Target, immunity protein 10 of a polymorphic toxin system from Undibacterium: MIIQFSASEAAMDTEYETVTTGVTNGEEYLLFQRHEIHGDEDDTGVYIEYQDQCQAGENIVASVSLSRNLLTVILAAPLYQRKEISSFEICLNISDAQFTALRQGLEFTFWDRMDQLLIVE

Starting binder, a nanobody (VHH): EVQLVESGGGLVQPGGSLRLSCAASGSIYRIDITAWYRQAPGKGRELVAGILGERYIKYADSVKGRFTISRDNAKNTLYLQMNSLRPEDTAVYYCAFMVQLLDSENPTFYWGQGTLVTVSS

Modelled complex:
């Protein structure tokens, strides 16, 4: 199942040593989280969440493709709940500043697995 | 703005060694990530080694025990010591700095121009 929605906002935010990057239209959201890590045993990798913490997973993203107007996310493994979801296609109706924040947040999130992130110019 | 100057690539025989350097210039407030990536023809850009924050170091499994990453914070210079080189290490090597500038709210990735490393008999 492919989840499709249009996002009107995107942001990157850092609190409590966690970088959160997400898109939303005020009713639906998709977000990623990546910890700022101290020590090598605490790296949990890439967290993704759709709408609810029960619809989430760690290290389940196969690829992310980002262009100015489209975010595509393909899962390699299912979310904890809603296991029928295999991918997301999100139209981006966001400002240039928000797009820059989204790109920067994804680059941090995937810093050690950049082959999973494709930025389309 | 930040500028990265890479050096140290070249042609070397299998079993040889190279040391890559990457010097960053500019008004850097905080360094979040410094890393070496490589890209072989027809493949994505993969992490070779990286430093998150001040001391968390991650290596690709294929280079552990052979490559050593280090950084001189006084000079904002990142190094990669590559020993026991193999033909499969042939790639363009890129340094990257994800840094917070004094006048920016979000950190930004800056990329070097790339330096070719060829390992061939």

The site on the target combines a helical surface bearing Gln104, Glu107 and Phe108, an adjoining loop with Trp111 and Asp112, and an acidic loop running from Glu36 to Asp43. Met12 and Thr14 also belong to it. Residues are numbered sequentially along each chain, without an antibody numbering scheme. All structures and outcomes here come from computation, and no affinity has been measured.

## Mutant 1

Against the starting design, I33L/L52N/M98G/F109A is predicted to bind far more weakly. The original binder side chains at 33, 52 and 98 meet the target's Phe108, while Phe109 lies against its Glu107 and Met114. The mutant finds no reliable pose, plausibly because so much nonpolar surface is removed together.

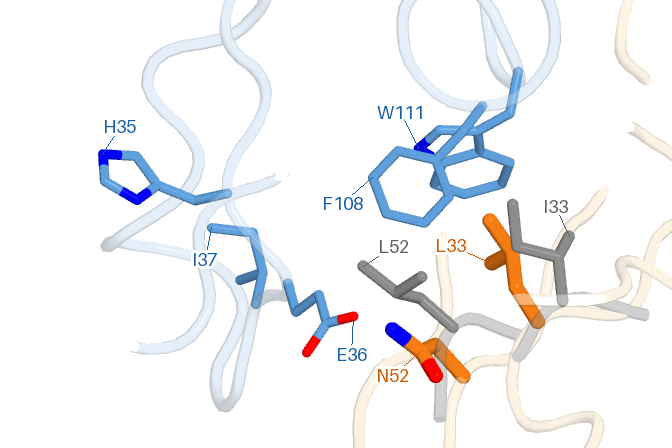
I33L and L52N, laid onto the earlier pose near the target's Ile37, Phe108 and Trp111, with old side chains gray, new ones orange and target residues blue. Throughout, dashed lines are the polar contacts of just the one model drawn; the text counts only contacts that most of the models share.

## Mutant 2

Computation predicts that G50D greatly weakens binding. The binder's Gly50, in CDR2, only grazes the target's Trp111. Aspartate may force a poorly solvated charge against that ring, though no dependable pose emerges to show it.

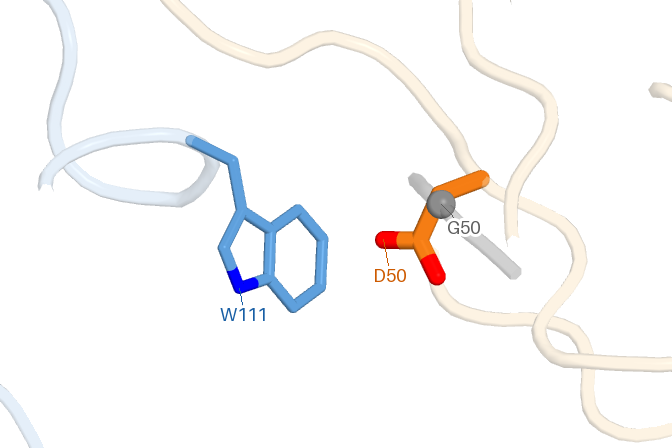
G50D beside the target's Trp111.

## Mutant 3

Predicted binding under D32Y is greatly improved. Asp32 of CDR1 sits near the target's like-charged Glu36, whereas tyrosine packs against the target's Phe108. Relieved repulsion and new aromatic contact probably both contribute. This mutant becomes the best design so far.

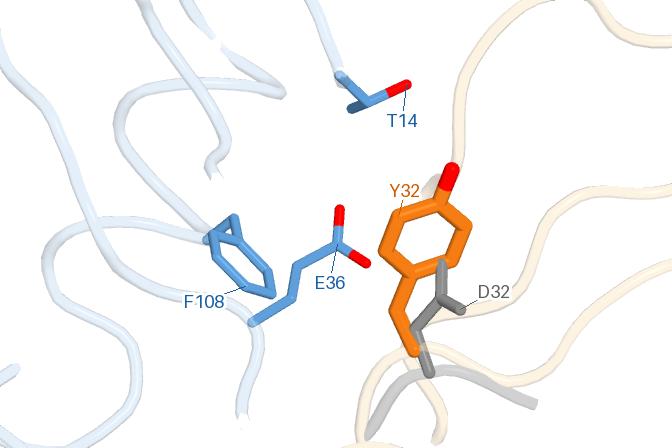
D32Y with the target's Thr14, Glu36 and Phe108.

## Mutant 4

Consider P107I, which is expected to hurt binding. Like proline, isoleucine at this CDR3 position touches the target's Met12 and makes a backbone hydrogen bond to its Gln104. The neighboring binder residue Asn106 loses Met12, however, so the edit may unsettle the loop in this setting.

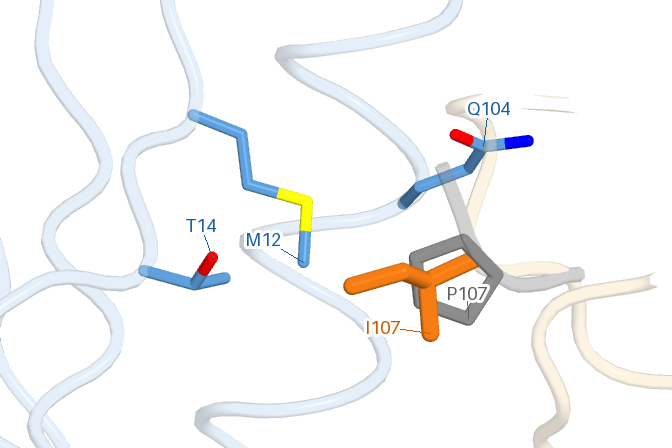
P107I with the target's Met12, Thr14 and Gln104.

## Mutant 5

Against the best design so far, R30I/K58L/M98L/P107Y is far weaker in prediction. Salt bridges vanish from binder Arg30 to target Glu36, and from binder Lys58 to target Asp43 and Asp112. The pose shifts, and although the new Tyr107 reaches the target's Glu36 and Phe108, binder Ile33 and Leu52 leave that phenylalanine. No edit can be singled out.

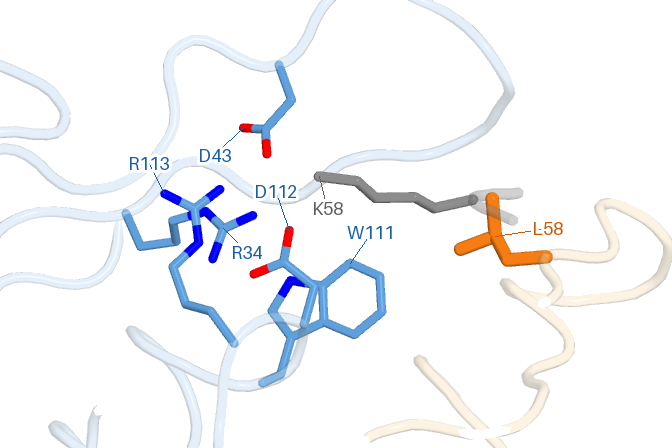
K58L with the target's Asp43, Trp111 and Asp112.

## Mutant 6

R30T/I33V/Y56W/T108R is computed to weaken binding sharply. The binder gives up Arg30's charge and Thr108's hydroxyl, which suit the target's Glu36 and Gln104. It also shortens Ile33, by the target's aromatic rings, and enlarges Tyr56, by the acidic loop. Without a credible pose, these effects cannot be separated.

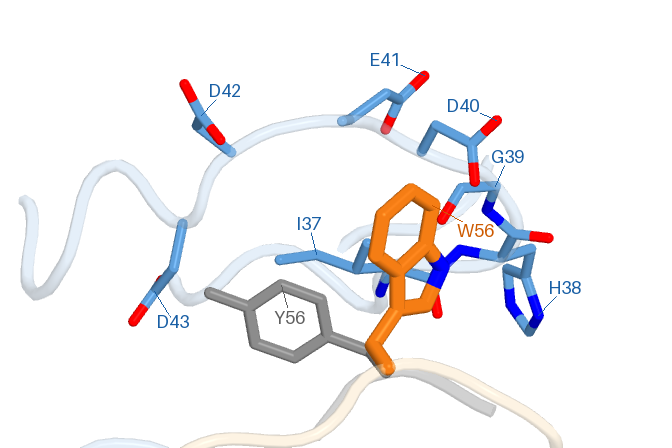
Y56W, laid onto the earlier pose beside the target's Ile37 to Asp43.

## Mutant 7

Modelled binding under K58H is impaired. Lys58 of CDR2 forms salt bridges with the target's Asp43 and Asp112, despite the target's Arg34 and Arg113 nearby. Histidine, shorter and mostly neutral, only brushes target Trp111 and Asp112, suggesting that reach and charge matter here.

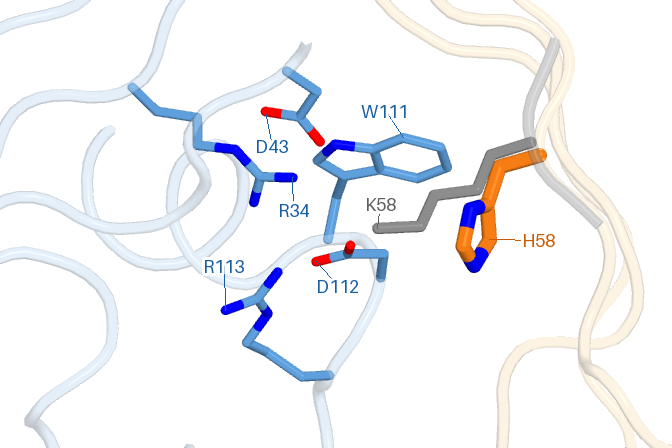
K58H with the target's Asp43, Trp111 and Asp112.

## Mutant 8

Take Y29R/L52E/P107I/F109R, which is predicted to help binding. The binder's new Glu52 hydrogen-bonds to the backbone of target Ile37, and its Arg109 adds a salt bridge to target Glu107, where phenylalanine only packed. Binder Ile107 now spreads across target Met12, Thr14, Val19 and Phe108, while position 29 still makes no lasting contact. Elsewhere, binder Arg55 pairs with target Asp40.

Since P107I alone was unfavorable, its effect may depend on its surroundings, or the other edits may outweigh it. All are carried forward in the new best design so far.

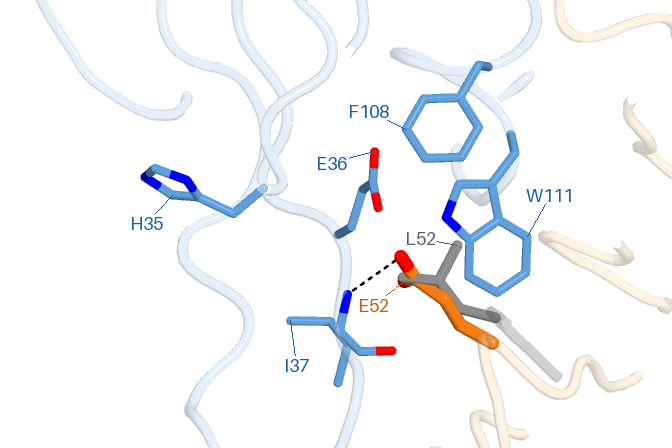
L52E with the target's His35, Ile37 and Trp111.

## Mutant 9

Relative to the best design so far, K58N has weaker predicted binding. Asparagine hydrogen-bonds to the target's Asp112 but cannot replace lysine's salt bridges, and binder Arg55 also loses target Asp40. As with histidine, the missing charge is a likely cause.

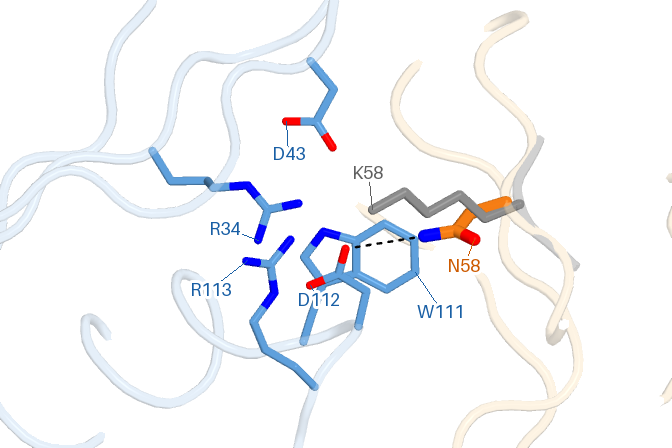
K58N with the target's Asp43 and Asp112.

## Mutant 10

The calculations predict that E52R/G53S/M98I/R109W greatly weakens binding. The edits reverse a charge and add bulk beside the target's Ile37, put a branched residue by its Phe108 and Trp111, and remove the charged partner of its Glu107. The mutant has no trustworthy pose, leaving the cause unresolved.

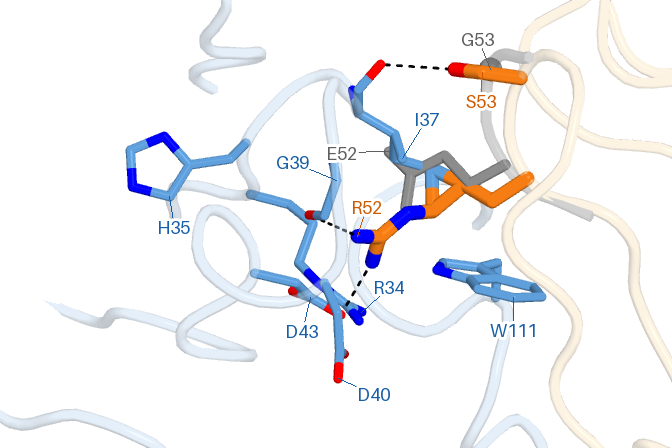
E52R and G53S near the target's Arg34, Ile37 and Asp43.

## Mutant 11

Binding under I107E is severely impaired in the model. The binder's Ile107 occupies a largely nonpolar patch formed by target Met12, Thr14, Val19 and Phe108. No convincing pose remains with glutamate, probably because burying a carboxylate there is costly.

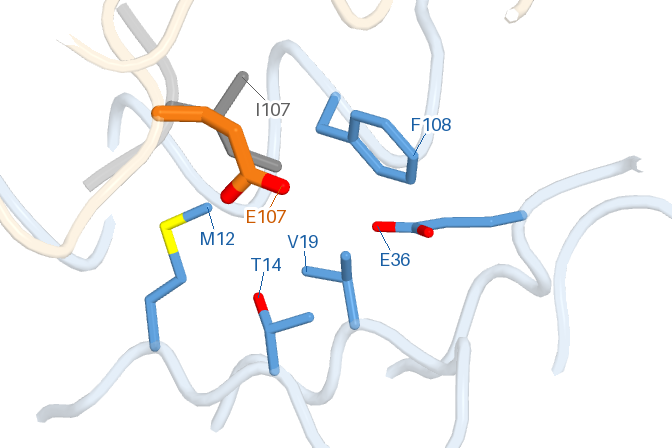
I107E with the target's Met12, Thr14, Val19 and Phe108.

## Mutant 12

Consider M98F, which is expected to help binding. Methionine and phenylalanine at this CDR3 position touch the same target residues, Phe108 and Trp111, so the contacts alone do not explain the gain. A rigid ring may fit those aromatic neighbors more closely. The edit joins the best design so far.

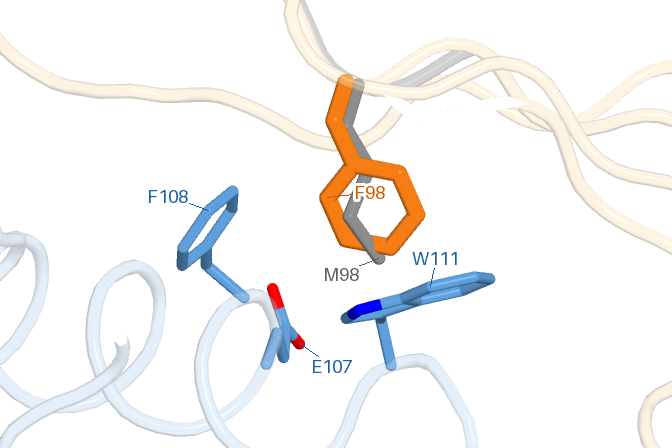
M98F with the target's Glu107, Phe108 and Trp111.

## Mutant 13

Against the best design so far, R109S is predicted to be weaker. Serine keeps a hydrogen bond to the target's Glu107 but gives up arginine's salt bridge and packing. Contacts also change farther away, with binder Tyr32 leaving target Phe108. A small polar group seems an incomplete substitute.

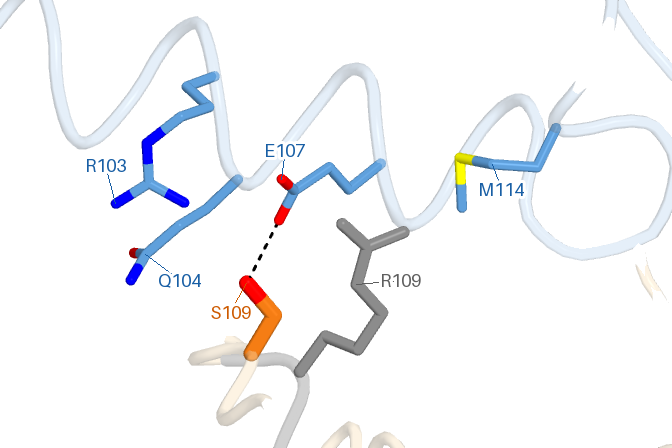
R109S with the target's Gln104, Glu107 and Met114.

## Mutant 14

G50L/G53R/N106S/R109E is computed to weaken binding substantially. Large side chains replace the binder glycines beside target Trp111 and Ile37, and Asn106, which contacts target Met12 and Gln104, is shortened. Binder position 109 now shares the charge of target Glu107. Crowding and repulsion are both plausible, but no reliable pose distinguishes them.

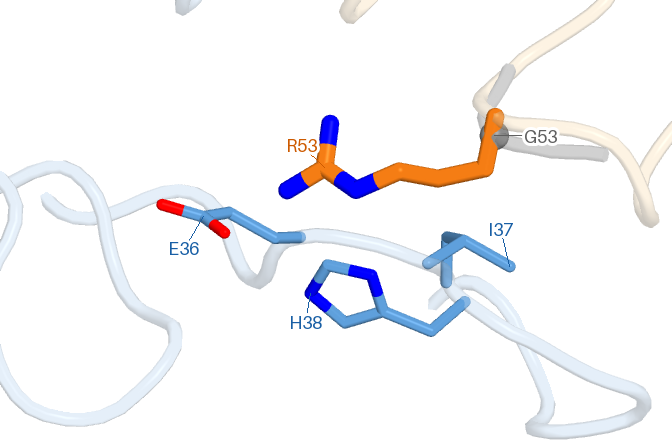
G53R, laid onto the earlier pose beside the target's Glu36, Ile37 and His38.

## Mutant 15

Predicted binding under R109K is impaired. Lysine keeps the salt bridge to the target's Glu107 and even touches its Met114, so the contacts offer no clear explanation. Arginine's flat guanidinium group may provide a geometry that charge alone does not.

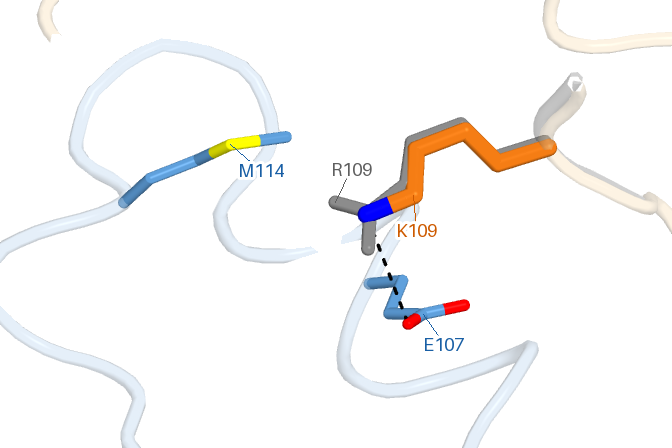
R109K with the target's Glu107 and Met114.

## Mutant 16

Take G50N, which is expected to hurt binding. Asparagine packs against the target's Trp111, but binder Glu52 loses its hydrogen bond to target Ile37, and binder Arg55 its salt bridge to target Asp40. Even a neutral side chain appears to displace CDR2.

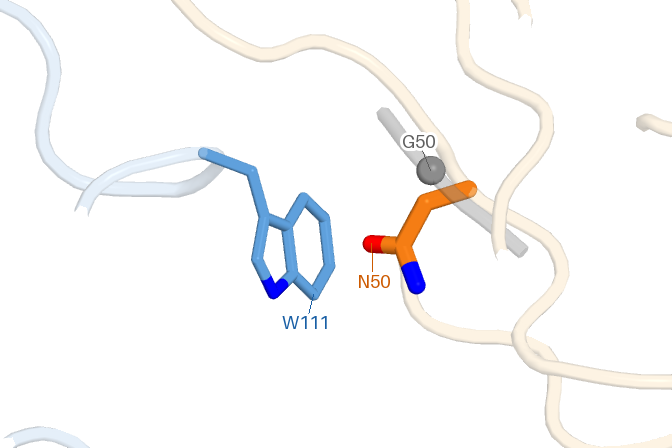
G50N beside the target's Trp111.

## Mutant 17

Compared with the best design so far, R30Y/Y32S/K58R/I107R is far weaker in prediction. The binder's Arg58 preserves lysine's salt bridges, and its Arg107 pairs with target Glu36 as position 30 ceases to. However, binder Ser32 no longer reaches target Phe108, and binder Thr108 loses target Gln104. The new pairing apparently cannot offset the combined losses.

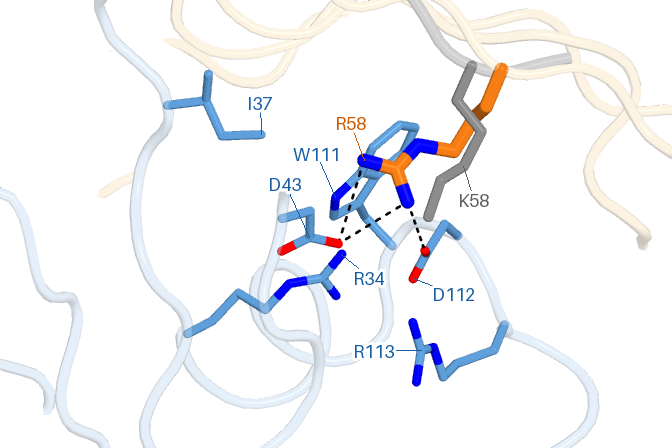
K58R with the target's Arg34, Asp43, Asp112 and Arg113.

## Mutant 18

Computation predicts that G50F weakens binding. The ring rests against the target's Trp111, but binder Arg55 again loses target Asp40, and binder Tyr56 moves off target Asp43. Acidic, polar and aromatic replacements all fare worse than glycine, suggesting little room for a side chain.

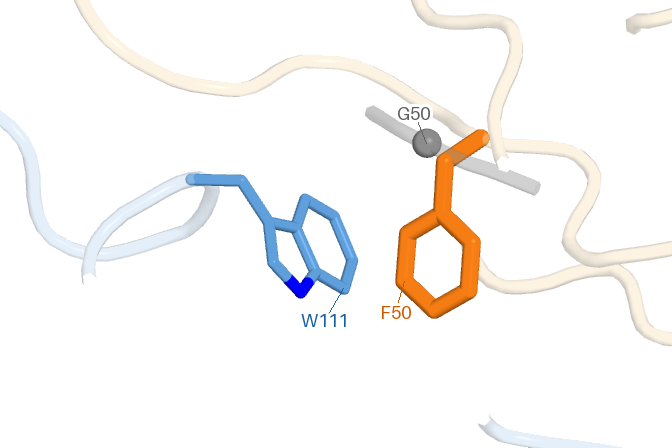
G50F beside the target's Trp111.

## What the target asks of a binder

The best design overall is mutant 12, which carries Y29R/D32Y/L52E/M98F/P107I/F109R. It has a confidently modelled interface and is predicted to bind far better than the start.

Its sequence: EVQLVESGGGLVQPGGSLRLSCAASGSIRRIYITAWYRQAPGKGRELVAGIEGERYIKYADSVKGRFTISRDNAKNTLYLQMNSLRPEDTAVYYCAFFVQLLDSENITRYWGQGTLVTVSS

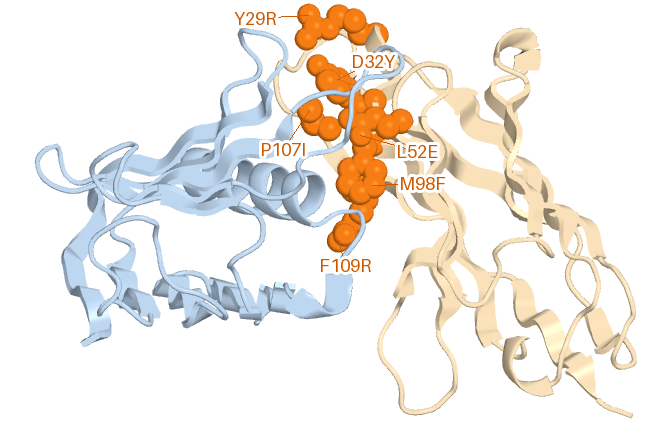
The final complex, with the target pale blue, the binder pale orange and side chains that differ from the start as orange spheres.

The predictions favor aromatic and aliphatic side chains around the target's Phe108 and Trp111, supplied by the binder's Tyr32, Ile33 and Phe98. Binder Ile107 extends this surface toward target Met12, although isoleucine succeeds there only alongside other edits. Framework residues Tyr37 and Leu47 complete the contact with the target's Trp111 loop.

Around this center, the predictions favor long, positive side chains facing the target's acids. The clearest cases are binder Lys58, by target Asp43 and Asp112, and binder Arg109, by target Glu107, where even lysine does less well. Binder Arg30 and Arg55 pair with target Glu36 and Asp40, and binder Glu52, Asn106 and Thr108 add hydrogen bonds, but none of these is tested alone.

The models disfavor acidic residues at binder positions 32 and 107, short neutral replacements at 58 and 109, and every replacement tried for Gly50, where added contact with the target appears to come at the expense of the rest of CDR2.